The starting design was an 87-residue helical minibinder, modelled against an FHA domain-containing protein from Chloroflexota. All structures and outcomes here were predicted by computation, and none was tested experimentally.

Target sequence: MSCCAFYIVRCKRIRHNNMAGKHFIEDSEMAVTQFHRPDFRQEQRITNSLENPGVPTILEFELPNGKIFSISTEREILIGRRARREDPEVSLDLESVNGREHGVSRCHAMVAVTKGKLTIQDLNSLNHSLLNGQRLIPMKRYTLRDGDVLTVGMLSMQVRYVL

Starting design: NFIALLERFEELAKNEEQFLFYQRLLEYIDNKMEEYGIDEAAISEEAIDQFIEILKTEEMQEKIENPEIEKEVKQELFEKLLKIILQ

The predicted pose of the binder on its target:
Amino acid sequence: MSCCAFYIVRCKRIRHNNMAGKHFIEDSEMAVTQFHRPDFRQEQRITNSLENPGVPTILEFELPNGKIFSISTEREILIGRRARREDPEVSLDLESVNGREHGVSRCHAMVAVTKGKLTIQDLNSLNHSLLNGQRLIPMKRYTLRDGDVLTVGMLSMQVRYVL
Amino acid sequence: NFIALLERFEELAKNEEQFLFYQRLLEYIDNKMEEYGIDEAAISEEAIDQFIEILKTEEMQEKIENPEIEKEVKQELFEKLLKIILQ
């Protein structure tokens, strides 16, 4: 068991914005609105690539052992690990590749579309994030480009745009 | 529990940088408690009160402000929390 308010607040906002029904609005700082929500997501979601022509529909994250995770850019991509059932769900779940041993936080980093471009943001992770060897300042957004190397903790991944 | 502890961290933090440290400290504590098999329920309100008093000391605040020893400070703080929980 265990889910700190940091994970709850940030992961709830991310999940709420991406999964929320009609009751919750991302652009409001009062992201917590009505407690019942559920249905608008299914019919009103628009892929980021349709709204942002320079953004791919899928990102591939390739590990050194050749394993590839393919994740839709339709929603924000929360990178982390889900160790326990009560832990927040993540989009790129590195638990299956020993994320804990590689220093991956439960809510480690996030990929999102900002101003028509993909960005990567370290979510104040315990063991930091690197982009092409550059240590990311916590919470600051950096452009994520095709071919970049993203390191979360000690786990490096090559990022590829997929049309 | 961890939520209550984080709320107390938010009240204690002097600025955003210190609150970010407290968030990393909480992740560290969570990882260590999972490693030791300790349920977060062991972090009672009394344990939180005692732990917050340790954080308020001038000694600990000076250590927290020094980023070069952050790993050691987190280890020390977890050991102090563990001692409180196990007493």
């Amino acid at each position: 068991m265990s889910c700190c308010a940091f994970y709850i607040v940030r992961c709830k906002r991310i999940r709420h914005n991406n999964m929320a029904g009609k009751h919750f609005i991302e652009d409001s700082e009062m992201a917590v609105t009505q407690f019942h929500r559920p249905d608008f997501r299914q019919e009103q979601r628009i892929t980021n690539s349709l709204e942002n022509p320079g953004v791919p529909t899928i990102l591939e994250f390739e590990l050194p052992n050749g394993k590839i995770f393919s994740i839709s850019t339709e929603r924000e991509i929360l990178i982390g690990r889900r160790a326990r059932r009560e832990d927040p769900e993540v989009s790129l779940d590195l638990e299956s590749v020993n994320g804990r041993e590689h220093g991956v936080s439960r809510c480690h980093a996030m990929v999102a579309v900002t101003k028509g471009k993909l960005t990567i943001q370290d979510l104040n992770s315990l063991n930091h994030s690197l982009l092409n060897g550059q240590r990311l300042i916590p919470m600051k957004r950096y452009t994520l480009r095709d071919g970049d190397v993203l390191t979360v903790g000690m786990l490096s991944m090559q990022v590829r745009y997929v049309l | 529990n961890f939520i209550a502890l984080l709320e107390r961290f938010e009240e204690l933090a002097k600025n955003e940088e210190q609150f970010l440290f407290y968030q990393r400290l909480l992740e560290y504590i969570d990882n260590k408690m999972e490693e030791y098999g300790i349920d977060e329920a062991a972090i009672s309100e009394e344990a939180i009160d005692q732990f917050i008093e340790i954080l308020k000391t001038e000694e600990m605040q000076e250590k927290i402000e020094n980023p070069e020893i952050e790993k050691e400070v987190k280890q020390e703080l977890f050991e102090k929390l563990l001692k409180i929980i196990l007493q």

The binder sat mainly on its second helix. There L20, Q23 and R24 hydrogen-bonded to target N124, while E27, D30, N31 and E34 faced a cluster of target arginines: R81, R84, R100 and R106. On the first helix, I3 and L6 rested on target A5 and F6, and K74 on the fifth lay against target L126. Each trial made substitutions in the binder and was compared with the baseline, the best design up to that point.

## Trial 1: L6F

L6F replaced the leucine resting on target F6. The variant was predicted to bind better and became the baseline. The phenylalanine kept that contact and also reached target V9, so the larger ring probably covered more of this hydrophobic patch. Binder E34 also gained a salt bridge to target R84.

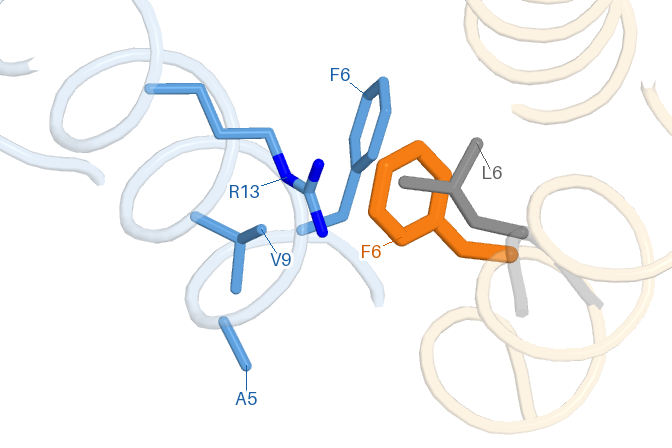
L6F near target A5, F6, V9 and R13, with the old side chain gray, the new one orange and target residues blue. Throughout, dashed lines are the polar contacts of just the one model drawn; the text counts only contacts that most of the models share.

## Trial 2: E34R

E34R reversed the charge of a glutamate that paired with target R84, R100 and R106. This was predicted to be highly damaging, and the model could not place the binder reliably. An arginine here would lose those salt bridges and probably be repelled by the cluster.

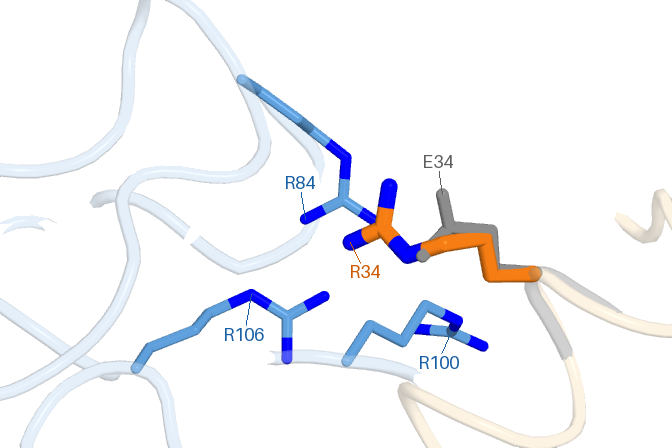
E34R laid onto the earlier pose, with target R84, R100 and R106.

## Trial 3: N66D

N66D put a negative charge on a loop position with no stable target contact. The change was predicted to be neutral and was not kept. The aspartate also stayed clear of the target, presumably too distant for its charge to matter.

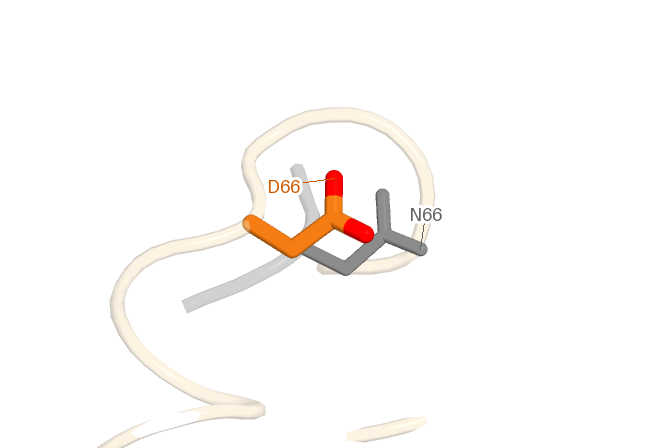
N66D, with no target residue close enough to draw.

## Trial 4: F2L

F2L shrank a first-helix residue that lay against target C3. The variant ranked lower. Leucine made no lasting contact, and the binder shifted, losing salt bridges from its E10 to target R13 and its E34 to target R84, while making other contacts with target R106 and L126. The ring may have helped to hold that pose.

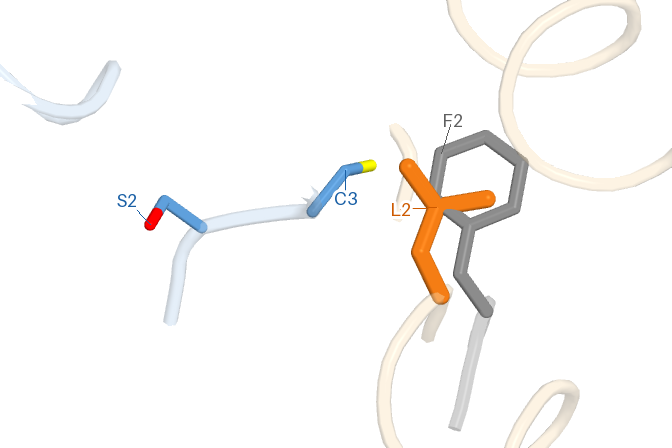
F2L near target S2 and C3.

## Trial 5: L26N

L26N put a polar amide in place of a second-helix leucine that packed against target F6. By the model, this design was less likely to bind. The asparagine only grazed target K12, and in the shifted pose binder F2 and I3 came away from target C3 and A5. Losing nonpolar cover for target F6 was a plausible cause.

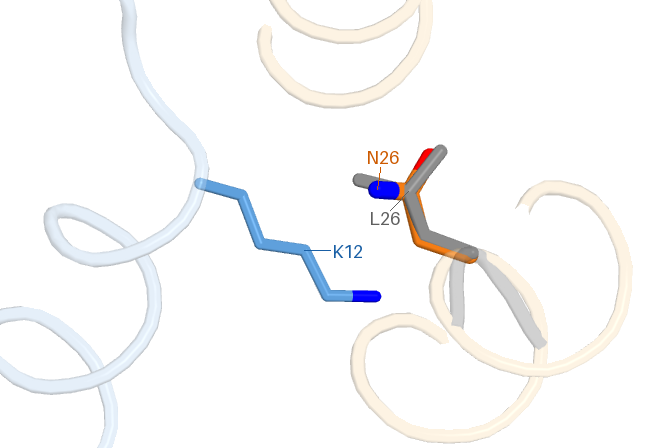
L26N near target K12, with the old binder laid onto the new pose.

## Trial 6: F2L, L20F and E35D

This trial combined F2L, L20F and E35D. In the baseline, F2 touched target C3, L20 lay on target N124 and hydrogen-bonded to it through the backbone, and E35 only brushed target R100. The combination was predicted to be advantageous, and all three substitutions entered the baseline.

F20 kept the N124 contacts and extended to target M139, a good nonpolar partner for a ring. D35 formed a salt bridge with target R100, while L2 had no stable contact. The pose shifted, bringing binder R24 against target S125 and L126. The gain could not be assigned to one substitution, though F2L alone had ranked lower, making the other two likelier sources.

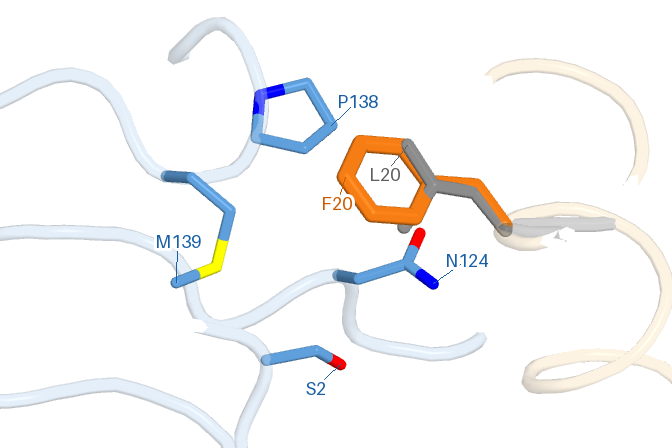
L20F near target S2, N124, P138 and M139, with the old binder laid onto the new pose.

## Trial 7: F19L

F19L trimmed a second-helix residue that had no consistent contact with the target. It was predicted to be tolerated, with no gain, and the baseline stayed. Leucine made no such contact either, suggesting that the interface did not depend on this ring, although the pose moved.

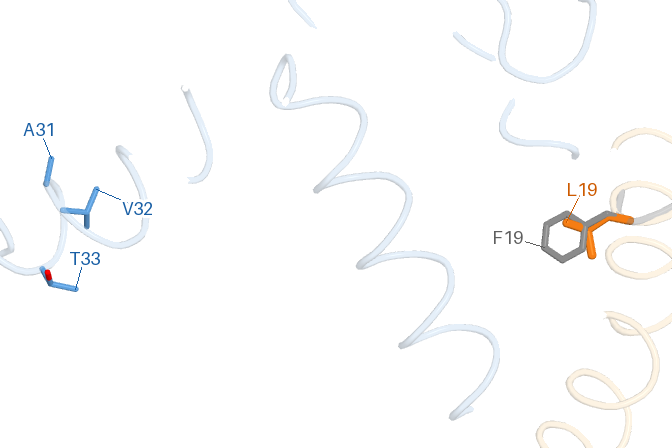
F19L with target A31, V32 and T33.

## Trial 8: E27R

E27R reversed a charge in the middle of the second helix. The glutamate had hydrogen-bonded to target S105 and the backbone of R106, and formed a salt bridge with the R106 side chain. Binding was predicted to be far worse. The binder moved to a different pose, where R27 met target E76, M110 and Q121 and lay near the like-charged R141. The original site probably could not accept a positive charge beside R106.

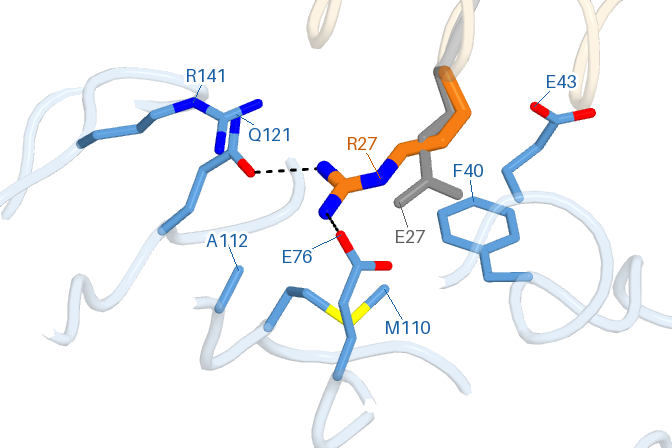
E27R near target E76, M110, Q121 and R141, with the old binder laid onto the new pose.

## Trial 9: R24I

R24I replaced an arginine that hydrogen-bonded to target N124 and lay along N124, S125 and L126. The design ranked much lower. Isoleucine still touched N124 and L126, but the hydrogen bond and the S125 contact were gone, and the pose shifted. This loop appeared to need a long side chain with a polar tip.

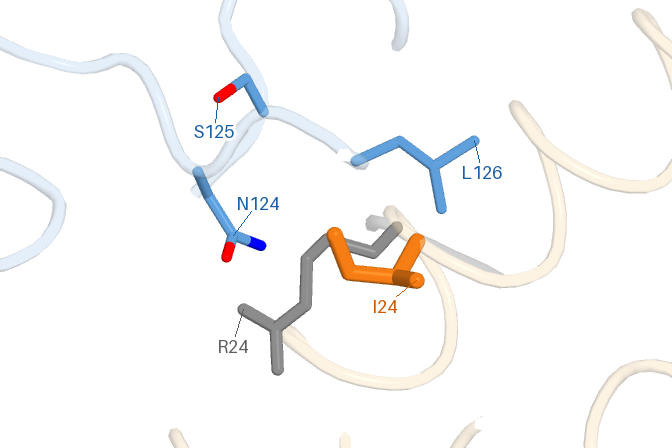
R24I against target N124, S125 and L126.

## Trial 10: I3Q, Q23Y and E27Y

I3Q, Q23Y and E27Y were made together. I3 had rested on target K12 and R15, Q23 had hydrogen-bonded to target N124, and E27 had held target S105 and R106. The set was predicted to be strongly deleterious, and no dependable pose emerged. Losing the acid at 27 would fit trial 8, but the other substitutions could also have contributed.

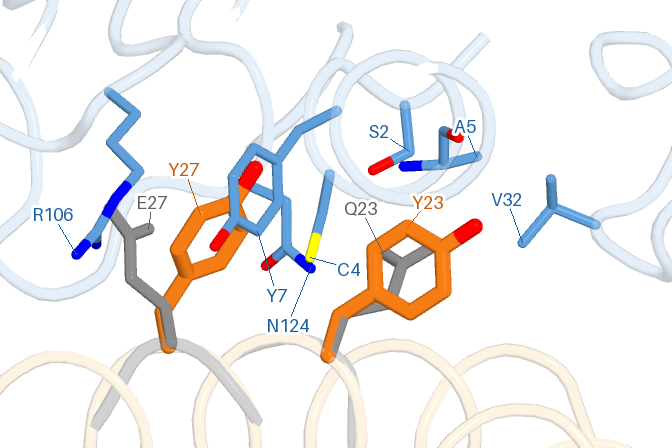
E27Y and Q23Y laid onto the earlier pose, with target residues including Y7, R106 and N124.

## Trial 11: L26W

L26W enlarged a leucine that had no stable target contact in this baseline. The model made the variant much less likely to bind. Tryptophan reached target K12, but the binder shifted, its R24 left target S125 and L126, and its E27 lost the hydrogen bond to S105. The bulky ring may have nudged the helix out of position.

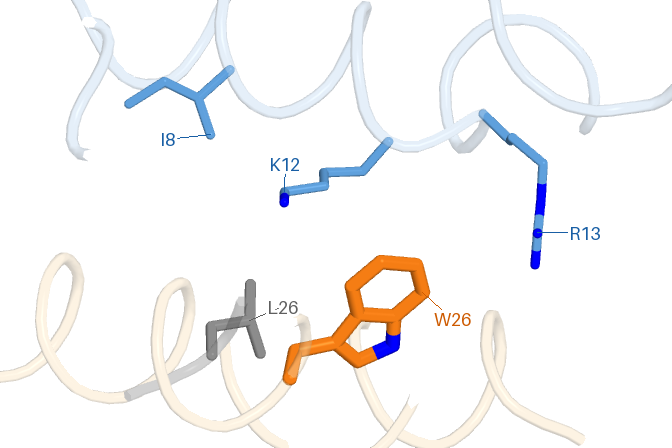
L26W near target I8, K12 and R13.

## Trial 12: F6W, E7M and D35E

F6W and E7M changed first-helix residues that were not in regular contact with the target in this baseline, and D35E lengthened the acid paired with target R100. Together they ranked far lower, leaving the binder's placement uncertain. The contacts did not explain so large a drop, and no single substitution could be blamed.

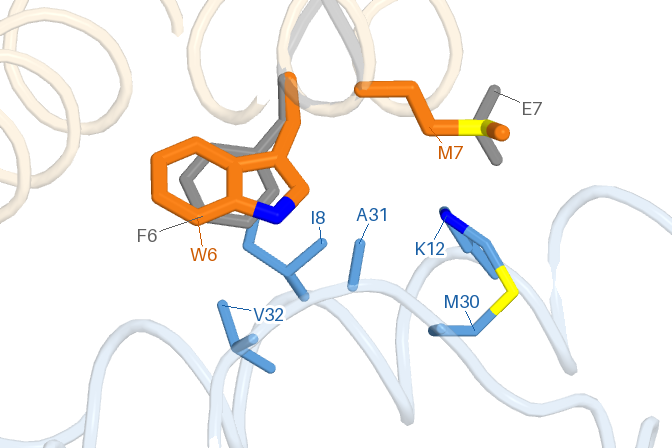
F6W and E7M laid onto the earlier pose, with target I8, K12, M30, A31 and V32.

## Trial 13: D30N, N31D and E40H

This trial made D30N, N31D and E40H. D30 had formed salt bridges with target R84 and R106 and a hydrogen bond with Y7. N31 had hydrogen-bonded to target R81 and R106, and E40 sat in a loop without stable target contact. The variant was predicted to bind much worse, and the model settled on no pose. The exact placement of acid and amide among the arginines may have mattered, though E40H could not be excluded.

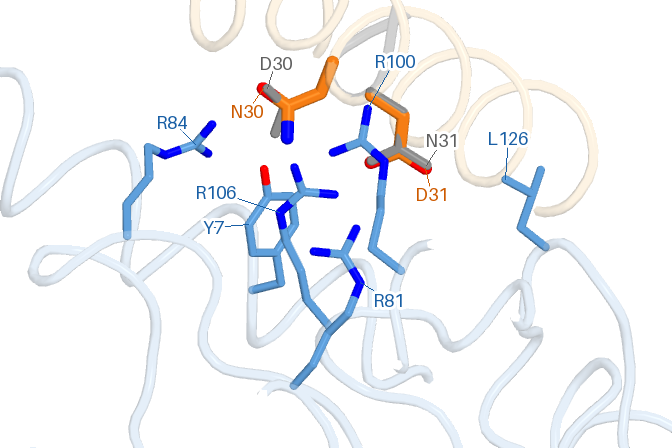
D30N and N31D laid onto the earlier pose, with target Y7, R81, R84, R100, R106 and L126.

## Trial 14: L26N

L26N was tried again, now in a baseline where the leucine made no lasting target contact. It ranked about level and was not carried forward. The pose shifted, and the asparagine also remained off the target. Unlike in trial 5, there was no packing on target F6 to lose, which may explain the difference.

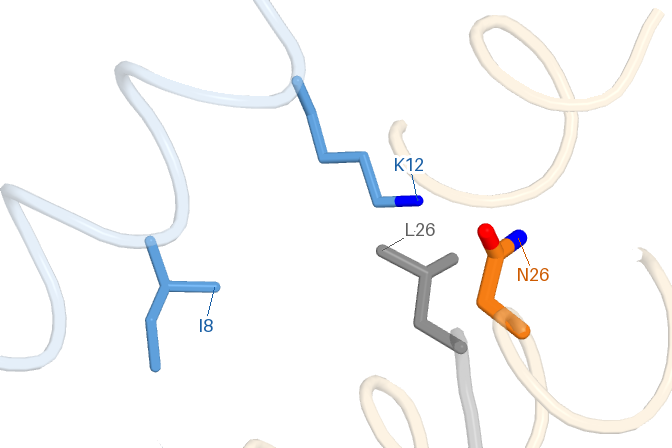
L26N with target I8 and K12.

## Trial 15: K74F

K74F replaced the fifth-helix lysine lying against target L126. The substitution was predicted to be beneficial and joined the baseline. Phenylalanine packed on the same leucine, probably a better match for it than a charged side chain. As the pose adjusted, binder K71 gained a hydrogen bond to target N127, and binder E27 packed against R106 and L126 while losing its hydrogen bond to S105.

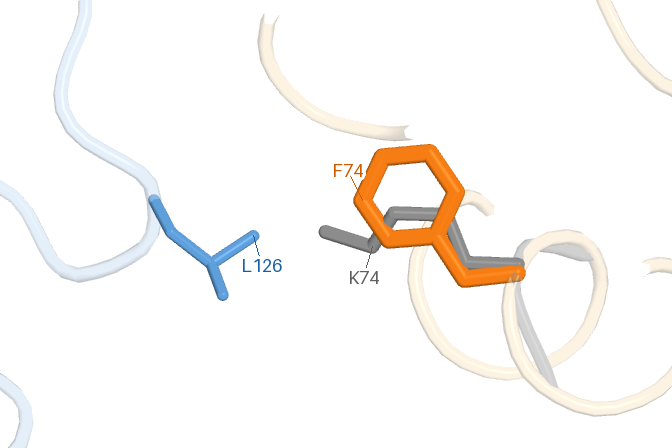
K74F against target L126, with the old binder laid onto the new pose.

## Trial 16: E27M

E27M put an uncharged side chain of similar length in place of the glutamate that touched target S105 and L126 and bonded to both the side chain and backbone of R106. The prediction was for far worse binding, with no convincing pose. Methionine could offer packing but neither polar bond, suggesting that the carboxylate itself was needed.

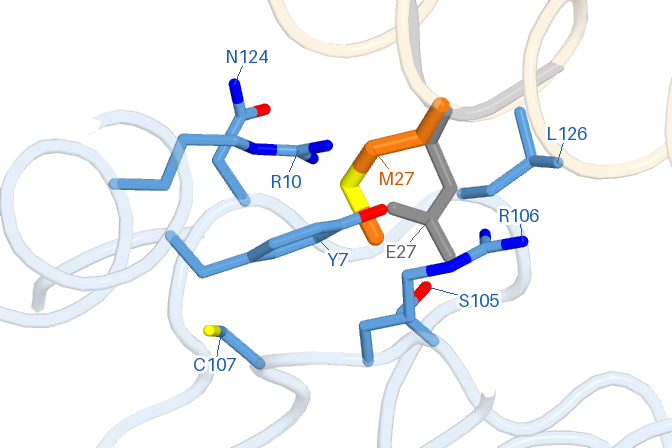
E27M laid onto the earlier pose, with target residues including S105, R106, N124 and L126.

## The final design and what the target favors

The best design came from trial 15 and carried F2L, L6F, L20F, E35D and K74F. It ranked far higher than the start, and its interface was predicted with confidence.

Final design: NLIALFERFEELAKNEEQFFFYQRLLEYIDNKMEDYGIDEAAISEEAIDQFIEILKTEEMQEKIENPEIEKEVFQELFEKLLKIILQ

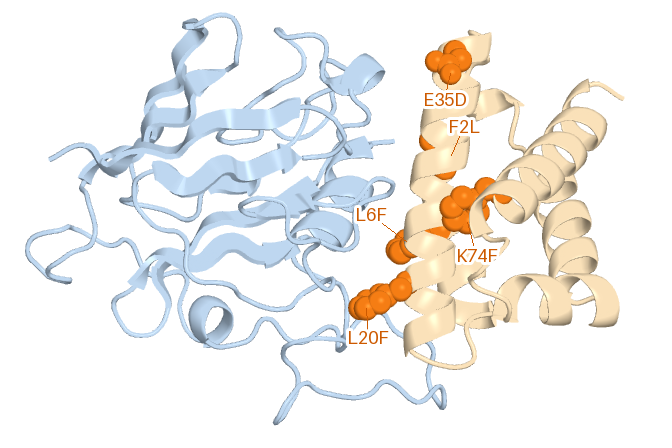
The final complex, with the target pale blue, the binder pale orange and side chains that differ from the start as orange spheres.

The predictions favored a helix presenting acids to the target's arginines. Binder E27 at target R106 and binder E34 at R81 and R106 had the clearest support. Binder D30, N31 and D35 completed the network with target R81, R84, R100 and R106, but were changed only in combinations. The target's N124 loop favored hydrogen-bonding partners, supplied by binder Q23 and especially R24.

Around this polar center, the predictions favored phenylalanines on nonpolar surfaces: binder position 6 on target F6 and V9, position 74 on target L126 and, less certainly, position 20 on target M139. Leucine suited position 26, which again packed on target F6 in the final design. The changes to avoid, by the model, were positive charge at 27 or 34, loss of the acid at 27, a short nonpolar residue at 24 and a bulky one at 26.